Student: How does a nanobody grip a surface where charged side chains, greasy ones and loop backbone lie side by side?

Tutor: It has to cover the greasy parts without stranding a charge or a hydrogen-bonding group. That is the problem on RsmD, a 16S rRNA methyltransferase. All structures and binding effects here are computed predictions, with no experimental measurement behind them.

Student: The target sequence is: MRIIAGKHRGTQLADVGKGDTEAHLRPTSDRVRESLFSMLTHHNVINGARVLDLFAGTGALGLEALSRGAREVVFIENGRVGQKLITENIKKLRVEGETTLMRSDATALGDWIAAPFDLVFLDPPYGKGMGQAALIKARAGGWLTPSAMIVCEENAPLDPPPGFTREDKRKYGDTWITLLTPA

The starting nanobody, our first parent sequence, is: QVQLVESGGGSVQAGGSLRLSCAASGSITNFVAMGWYRQAPGKQRELVAAILKGDMTYYADFVKGRFTISRDNAKNTVYLQMNSLKPEDTAVYYCKALEVDIDSGDEEYYYWGQGTQVTVSS

Folding the sequences together gives this model.
């Protein structure tokens, strides 16, 4: 997979091989990523954003946002394969000064102690309620601005947990994208 | 396990400067973030500045331009250089750190210092 647009356009990202079994590491297709980021550009939510990538995997979503003008990205990834891929991709793009990898469980986040995030990617393992669990923790821990846009990728539209409102849902092939905001 | 000790507080005239230090009793290389909070009497504790492992910094709107956060990993210390101090900066300043312990299964640990008083006279 590669960065589609922005200052890192065309850079090939490291990703998982066919035999890797971590479900959240499966790459979003170039077509789905292109459609997603076209939509986010229309909402004018990328430029200058502080991005949180909660189930970061390879880091592709956060890095695409960074390439398109996001200010910074914090990646949450507790899997060793994902952590290695994110580190490699940060080096490839030379964005060490704009990124932080946090080796944590997104469903068990504690308090955040820096600036809150205004664009949040949520790509949990499908069908396990982990997305809702992560959002509850992120809200309780002060990770989200009041106007944060949360972008969820799953195999069905995400039912919002308490404290969130679904703004939109769209289907791209077999993938659902749900947009949420804090209530 | 890790202890944070603040120093450098005191009394200063408006327009003056102070440099706060937060010394950790152990290595800060695994700290994801360190930051400074303040609490004035009768007010809630509020974030002043933070620095992430990748050297990204954050400043609250009320202090931007006057304060600089930095760290020295060799000394396990984070600093807050405070310039152009105003009476409204009078507060107890606390250091906070977030550590993720890779060896213990990615557990998050939070540390607070005991605070250092800053008093700015008009």
């Amino acid at each position: 997979m590669r960065i589609i647009a922005g200052k890192h356009r065309g850079t090939q990202l490291a990703d998982v091989g066919k035999g890797d079994t971590e479900a959240h590491l499966r790459p979003t297709s170039d077509r789905v990523r292109e459609s997603l980021f076209s939509m986010l550009t229309h909402h004018n939510v990328i430029n200058g954003a502080r991005v949180l990538d909660l189930f970061a995997g390879t880091g592709a979503l956060g890095l695409e946002a960074l390439s398109r003008g996001a200010r910074e990205v914090v990646f949450i990834e507790n899997g060793r394969v994902g952590q290695k891929l994110i580190t490699e991709n940060i080096k490839k793009l030379r964005v060490e000064g704009e990124t932080t990898l946090m080796r944590s469980d997104a469903t068990a986040l504690g308090d955040w102690i820096a600036a809150p995030f205004d664009l949040v990617f949520l790509d949990p393992p499908y069908g396990k309620g982990m997305g809702q669990a992560a959002l509850i923790k992120a809200r309780a821990g002060g990770w989200l601005t009041p106007s944060a846009m949360i972008v969820c990728e799953e195999n069905a539209p995400l039912d919002p947990p308490p404290g969130f409102t679904r703004e939109d849902k769209r289907k791209y092939g077999d993938t659902w994208i749900t947009l949420l905001t804090p209530a | 396990q890790v202890q944070l000790v603040e120093s450098g507080g005191g009394s200063v005239q408006a327009g003056g400067s102070l440099r706060l230090s937060c010394a950790a009793s152990g290595s800060i290389t695994n700290f994801v973030a360190m930051g400074w909070y303040r609490q004035a009497p009768g007010k809630q504790r509020e974030l002043v500045a933070a620095i992430l492992k990748g050297d990204m910094t954050y400043y609250a709107d009320f202090v931007k331009g006057r304060f600089t956060i930095s760290r020295d990993n060799a000394k396990n210390t984070v600093y807050l250089q405070m310039n152009s101090l105003k009476p409204e900066d009078t507060a107890v300043y606390y250091c906070k750190a977030l550590e993720v312990d890779i060896d213990s299964g990615d557990e998050e640990y939070y540390y607070w210092g005991q605070g250092t008083q800053v008093t700015v006279s008009s």

Numbering runs sequentially along each chain, with no antibody scheme. What does V100L/D106Y do in the nanobody's CDR3?

Tutor: The parent sequence has no reliable pose, so neither old residue has known contacts. The pair is predicted to be deleterious. The extra hydrophobic bulk leaves the placement uncertain.

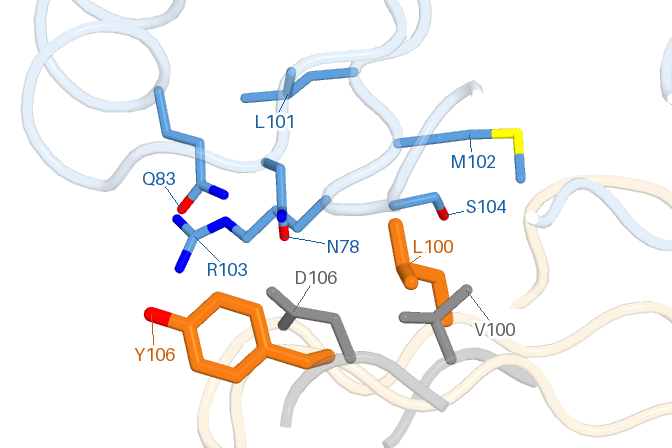
V100L/D106Y near target Met102 and Arg103, with old side chains gray, new ones orange and target residues blue. Only one of the repeated predictions is pictured each time, with dashes for its possible hydrogen bonds; some don't hold up in repeat predictions, and the text doesn't count them.

Student: What about L52P/L98R, in CDR2 and CDR3?

Tutor: Neither leucine has an established partner. The prediction is deleterious, again without a settled pose. Proline constrains the backbone and arginine adds charge, but this mutant cannot separate their effects.

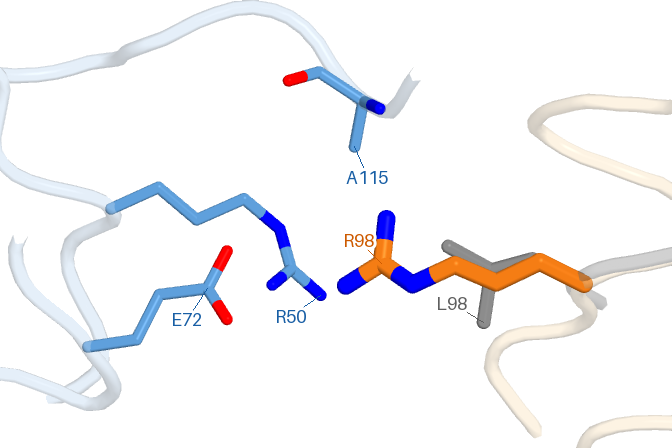
L98R with target Arg50, Glu72 and Ala115, the old binder overlaid on the new pose.

Student: And Y110I, in CDR3?

Tutor: What Tyr110 touches is unclear. Trading its ring for a branched side chain is predicted to be deleterious, with no dependable contacts to say why.

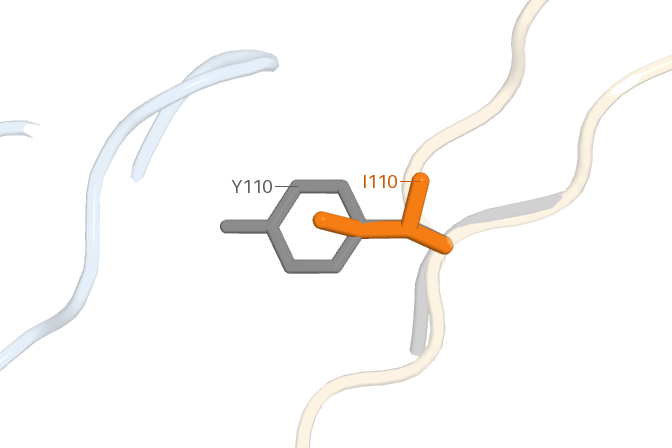
Y110I, with the old binder overlaid on the new pose and no target residue close enough to draw.

Student: What does L98R do alone?

Tutor: Leu98 still has no assigned contacts. This too is predicted to be deleterious, so the arginine carries a cost without the proline. The pose stays unresolved.

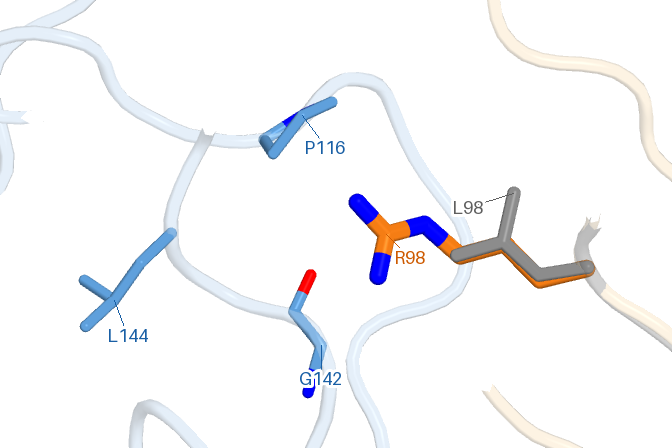
L98R with target Pro116, Gly142 and Leu144, the old binder overlaid on the new pose.

Student: How about L52I?

Tutor: Leu52's partners are likewise unknown, and its isomer is predicted to be deleterious. Branching closer to the backbone may matter, though no trustworthy pose shows it.

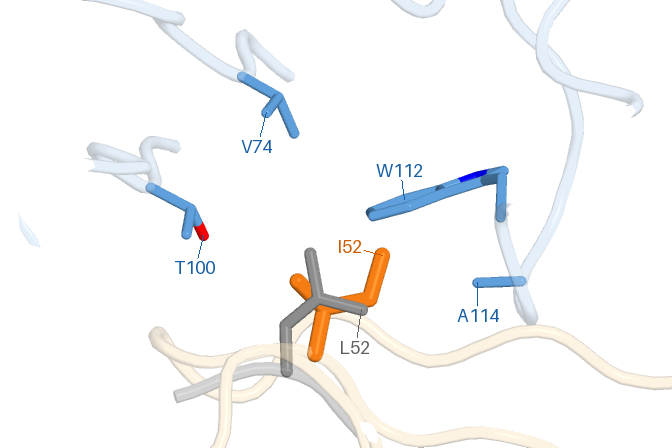
L52I with target Val74, Thr100, Trp112 and Ala114.

Student: And G35L/L52Y, in CDR1 and CDR2?

Tutor: Neither old residue can be placed against the target. Enlarging both is predicted to be deleterious and yields no clear binding mode.

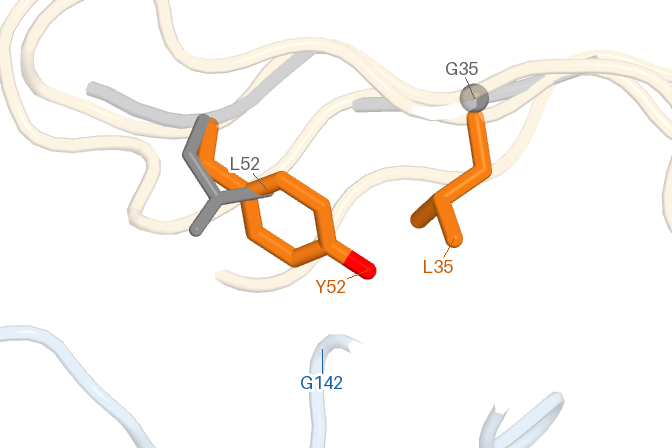
G35L/L52Y with target Gly142, the old binder overlaid on the new pose.

Student: What happens with G54A/Y110F?

Tutor: Gly54, in CDR2, has no defined contacts, just like Tyr110. Adding a methyl to one and removing the other's hydroxyl is predicted to be deleterious. The docking is too uncertain to explain it.

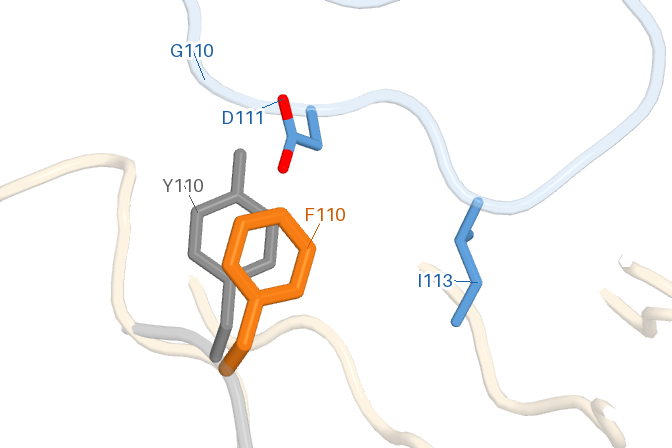
Y110F with target Gly110, Asp111 and Ile113.

Student: What about Y58R, in CDR2?

Tutor: Tyr58 has no known partner. A long, positive side chain here is predicted to be deleterious, and the nanobody remains unplaced.

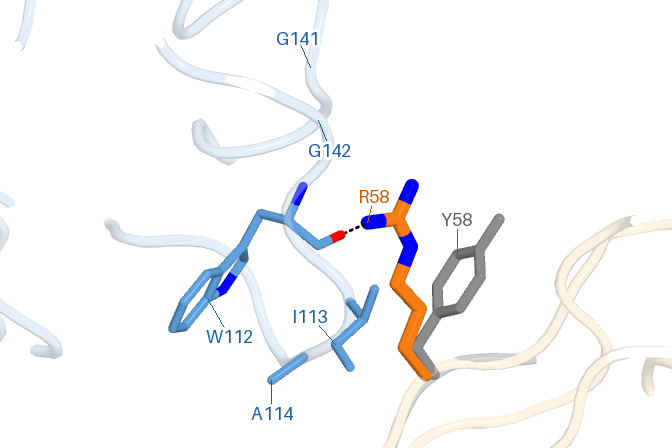
Y58R with target Trp112, Ile113 and Ala114, the old binder overlaid on the new pose.

Student: And V32G, in CDR1?

Tutor: Val32's contacts are undetermined. The predicted effect is deleterious. Glycine may loosen the loop, but without a firm pose that is conjecture.

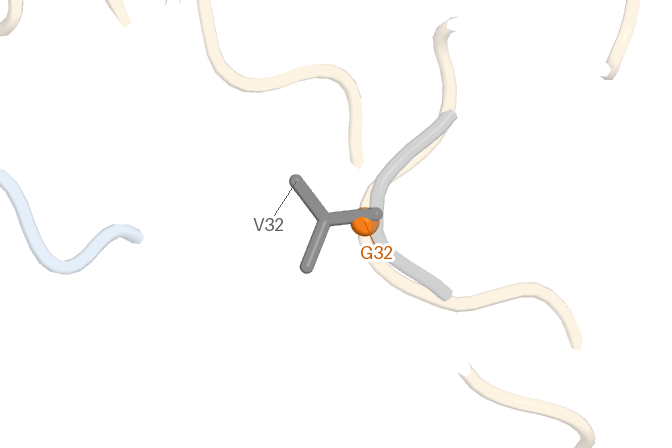
V32G, with the old binder overlaid on the new pose and no target residue near enough to show.

Student: How does G54A/Y110K fare?

Tutor: Both positions lack assigned contacts. The combination is predicted to be deleterious and gives no credible pose. Since Ala54 is never tried alone, the blame cannot be divided.

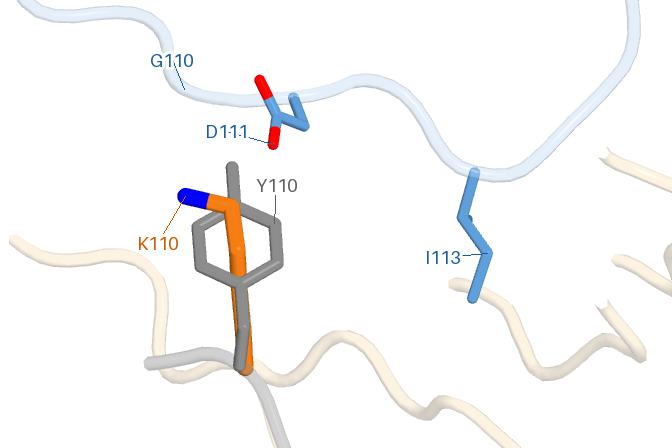
Y110K with target Gly110, Asp111 and Ile113.

Student: What about E108Q, in CDR3?

Tutor: Glu108 has no established contacts either. The mutation is predicted to be strongly beneficial, and this mutant becomes the parent sequence. A well-defined pose appears, with Gln108 resting against target Met102 and Leu109 and hydrogen-bonding to the backbone of target Ala108 and Gly110.

Glutamine is about the size of glutamate, but it is uncharged and can donate hydrogen bonds. It probably suits a spot where a carboxylate would shed water beside greasy groups and have nothing to offer backbone carbonyls.

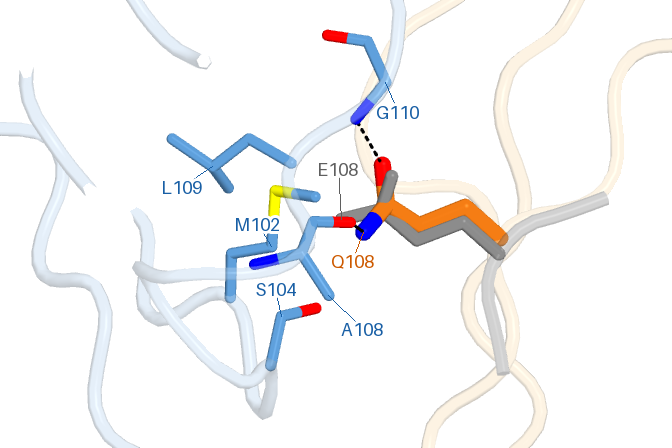
E108Q with target Met102, Ala108, Leu109 and Gly110.

Student: What does M56T/Y58H do in CDR2?

Tutor: Met56 lies against target Arg71, Glu72, Gly97 and Glu98, while Tyr58 touches target Ala115. The pair is predicted to be beneficial, and both are carried into the parent sequence.

Thr56 packs against target Glu72 and Glu98 and hydrogen-bonds to Glu72. His58 contacts target Arg50, Glu72, Ala114 and Ala115, with hydrogen bonds to Glu72 and the Ala115 backbone. The nanobody's Gly54 backbone also gains a hydrogen bond to target Thr100. Compact polar groups seem to satisfy this charged patch better, though neither mutation can be credited alone.

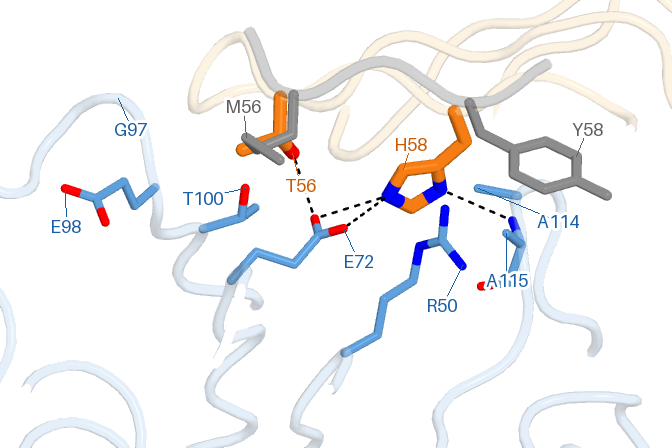
M56T/Y58H with target Arg50, Glu72, Glu98, Ala114 and Ala115.

Student: And G54S?

Tutor: Gly54 makes that backbone bond to target Thr100. Serine is predicted to be neutral, so the parent sequence stands. Ser54 also bonds to Thr100 and touches target Gly97. Meanwhile the nanobody's Thr56 gains a hydrogen bond to the Gly97 backbone, but loses its bond to target Glu72 and its packing with Glu98. The gains and losses plausibly cancel.

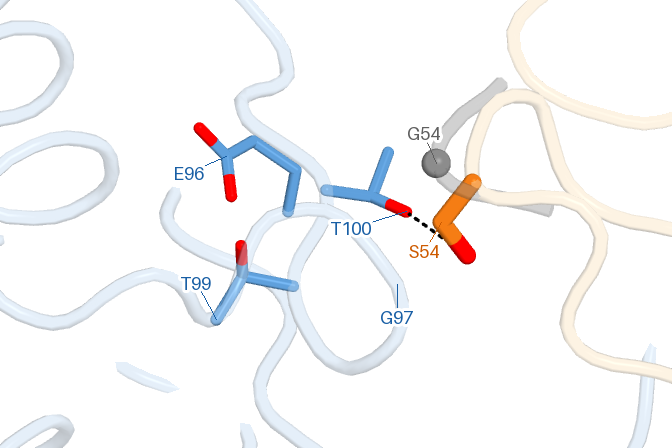
G54S with target Glu96, Gly97, Thr99 and Thr100.

Student: How about V32I/S104E?

Tutor: Val32 sits against target Met102 and Trp112, while the nanobody's Ser104, in CDR3, makes no lasting contact. The prediction is neutral, and neither mutation is kept. Ile32 has the same partners as valine, and Glu104 finds no stable one, so little changes at the interface.

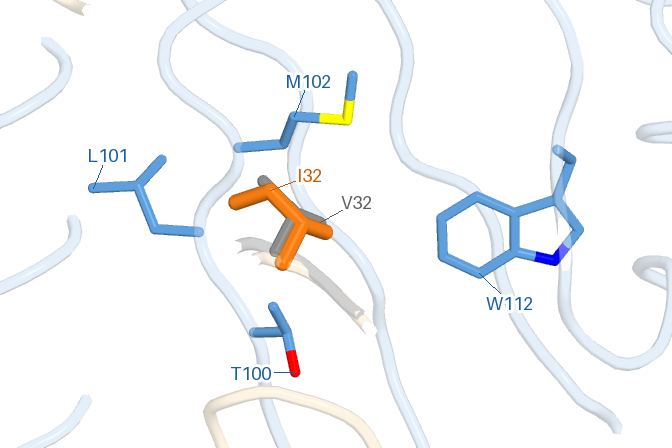
V32I with target Thr100, Leu101, Met102 and Trp112.

Student: What about V32H/Y110R?

Tutor: Val32 covers target Met102 and Trp112. Tyr110 lies along target Gly110, Asp111 and Ile113, hydrogen-bonding to the Asp111 backbone. Replacing both is predicted to be strongly deleterious, and the defined pose is lost. Histidine may be too polar for its greasy neighbours, or arginine may fail to replace the ring's packing despite the nearby aspartate. Either or both could be responsible.

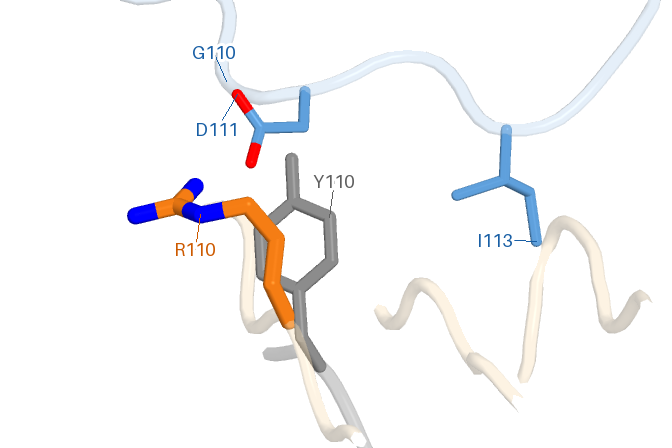
Y110R with target Gly110, Asp111 and Ile113.

Student: And V32I by itself?

Tutor: Starting from valine's contacts with target Met102 and Trp112, the change is predicted to be neutral, and valine stays. Isoleucine touches the same two residues, so its extra carbon apparently fits without adding anything. This also suggests that S104E has little effect.

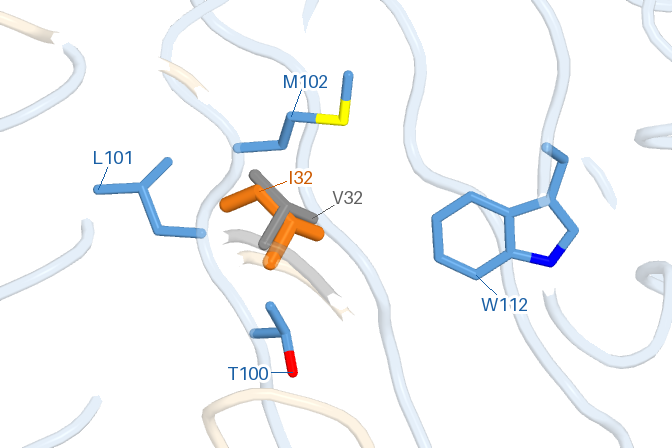
V32I alone, with target Thr100, Leu101, Met102 and Trp112.

Student: What does L52Q do?

Tutor: Leu52 leans on target Trp112. Glutamine is predicted to be strongly deleterious. Gln52 still touches Trp112, reaches target Ala114 and hydrogen-bonds to target Arg50. However, three other nanobody contacts disappear: Leu47 with target Ala114, the Gly54 backbone with target Thr100, and Thr56 with target Glu98. The new bond probably fails to repay that disruption. Since isoleucine also fares worse in the starting sequence, leucine's shape may matter as well as its greasiness.

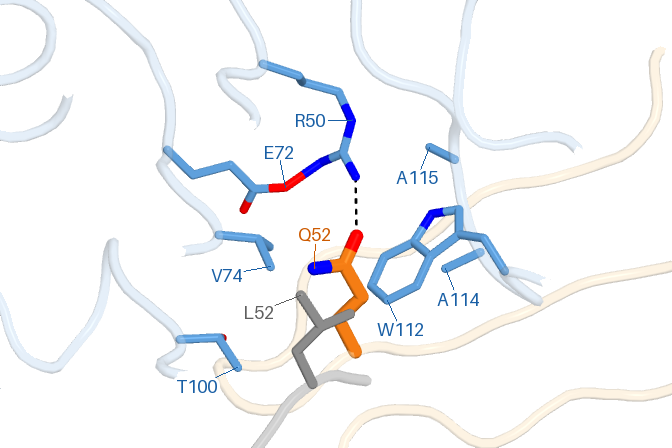
L52Q with target Arg50, Thr100, Trp112 and Ala114.

Student: Which design is best overall?

Tutor: The one carrying M56T/Y58H/E108Q, predicted to be far better than the start and to have a well-defined interface. Its sequence is: QVQLVESGGGSVQAGGSLRLSCAASGSITNFVAMGWYRQAPGKQRELVAAILKGDTTHYADFVKGRFTISRDNAKNTVYLQMNSLKPEDTAVYYCKALEVDIDSGDEQYYYWGQGTQVTVSS

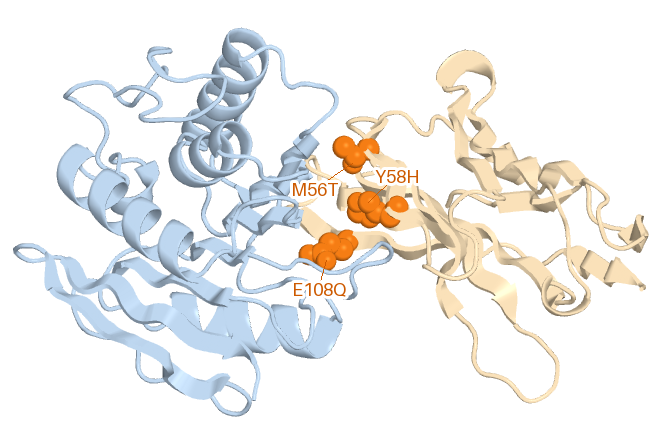
The final complex, with the target pale blue, the binder pale orange and side chains that differ from the start as orange spheres.

Student: So what does this target want from a binder?

Tutor: The predictions favor a hydrophobic core with well-matched polar groups around it. The nanobody's Val32, Leu52, Leu98 and Val100 together cover target Met102 and Trp112. Its Ala33, Leu47 and Ala50 meet target Ile113 or Ala114, and its framework Tyr37 bonds to the Ile113 backbone.

On the nanobody, they favor a neutral amide at 108 and tyrosine at 110, both bonding to the target's loop backbone. Threonine at 56 and histidine at 58 together suit target Glu72. Position 32 accepts valine or isoleucine, and 54 accepts glycine or serine.

They disfavor glutamate at 108, glycine at 32, arginine at 58 or 98, and replacing Leu52 or Tyr110, although much of that evidence comes from uncertain poses or paired mutations. A new hydrogen bond appears worthwhile only when the contacts around it survive.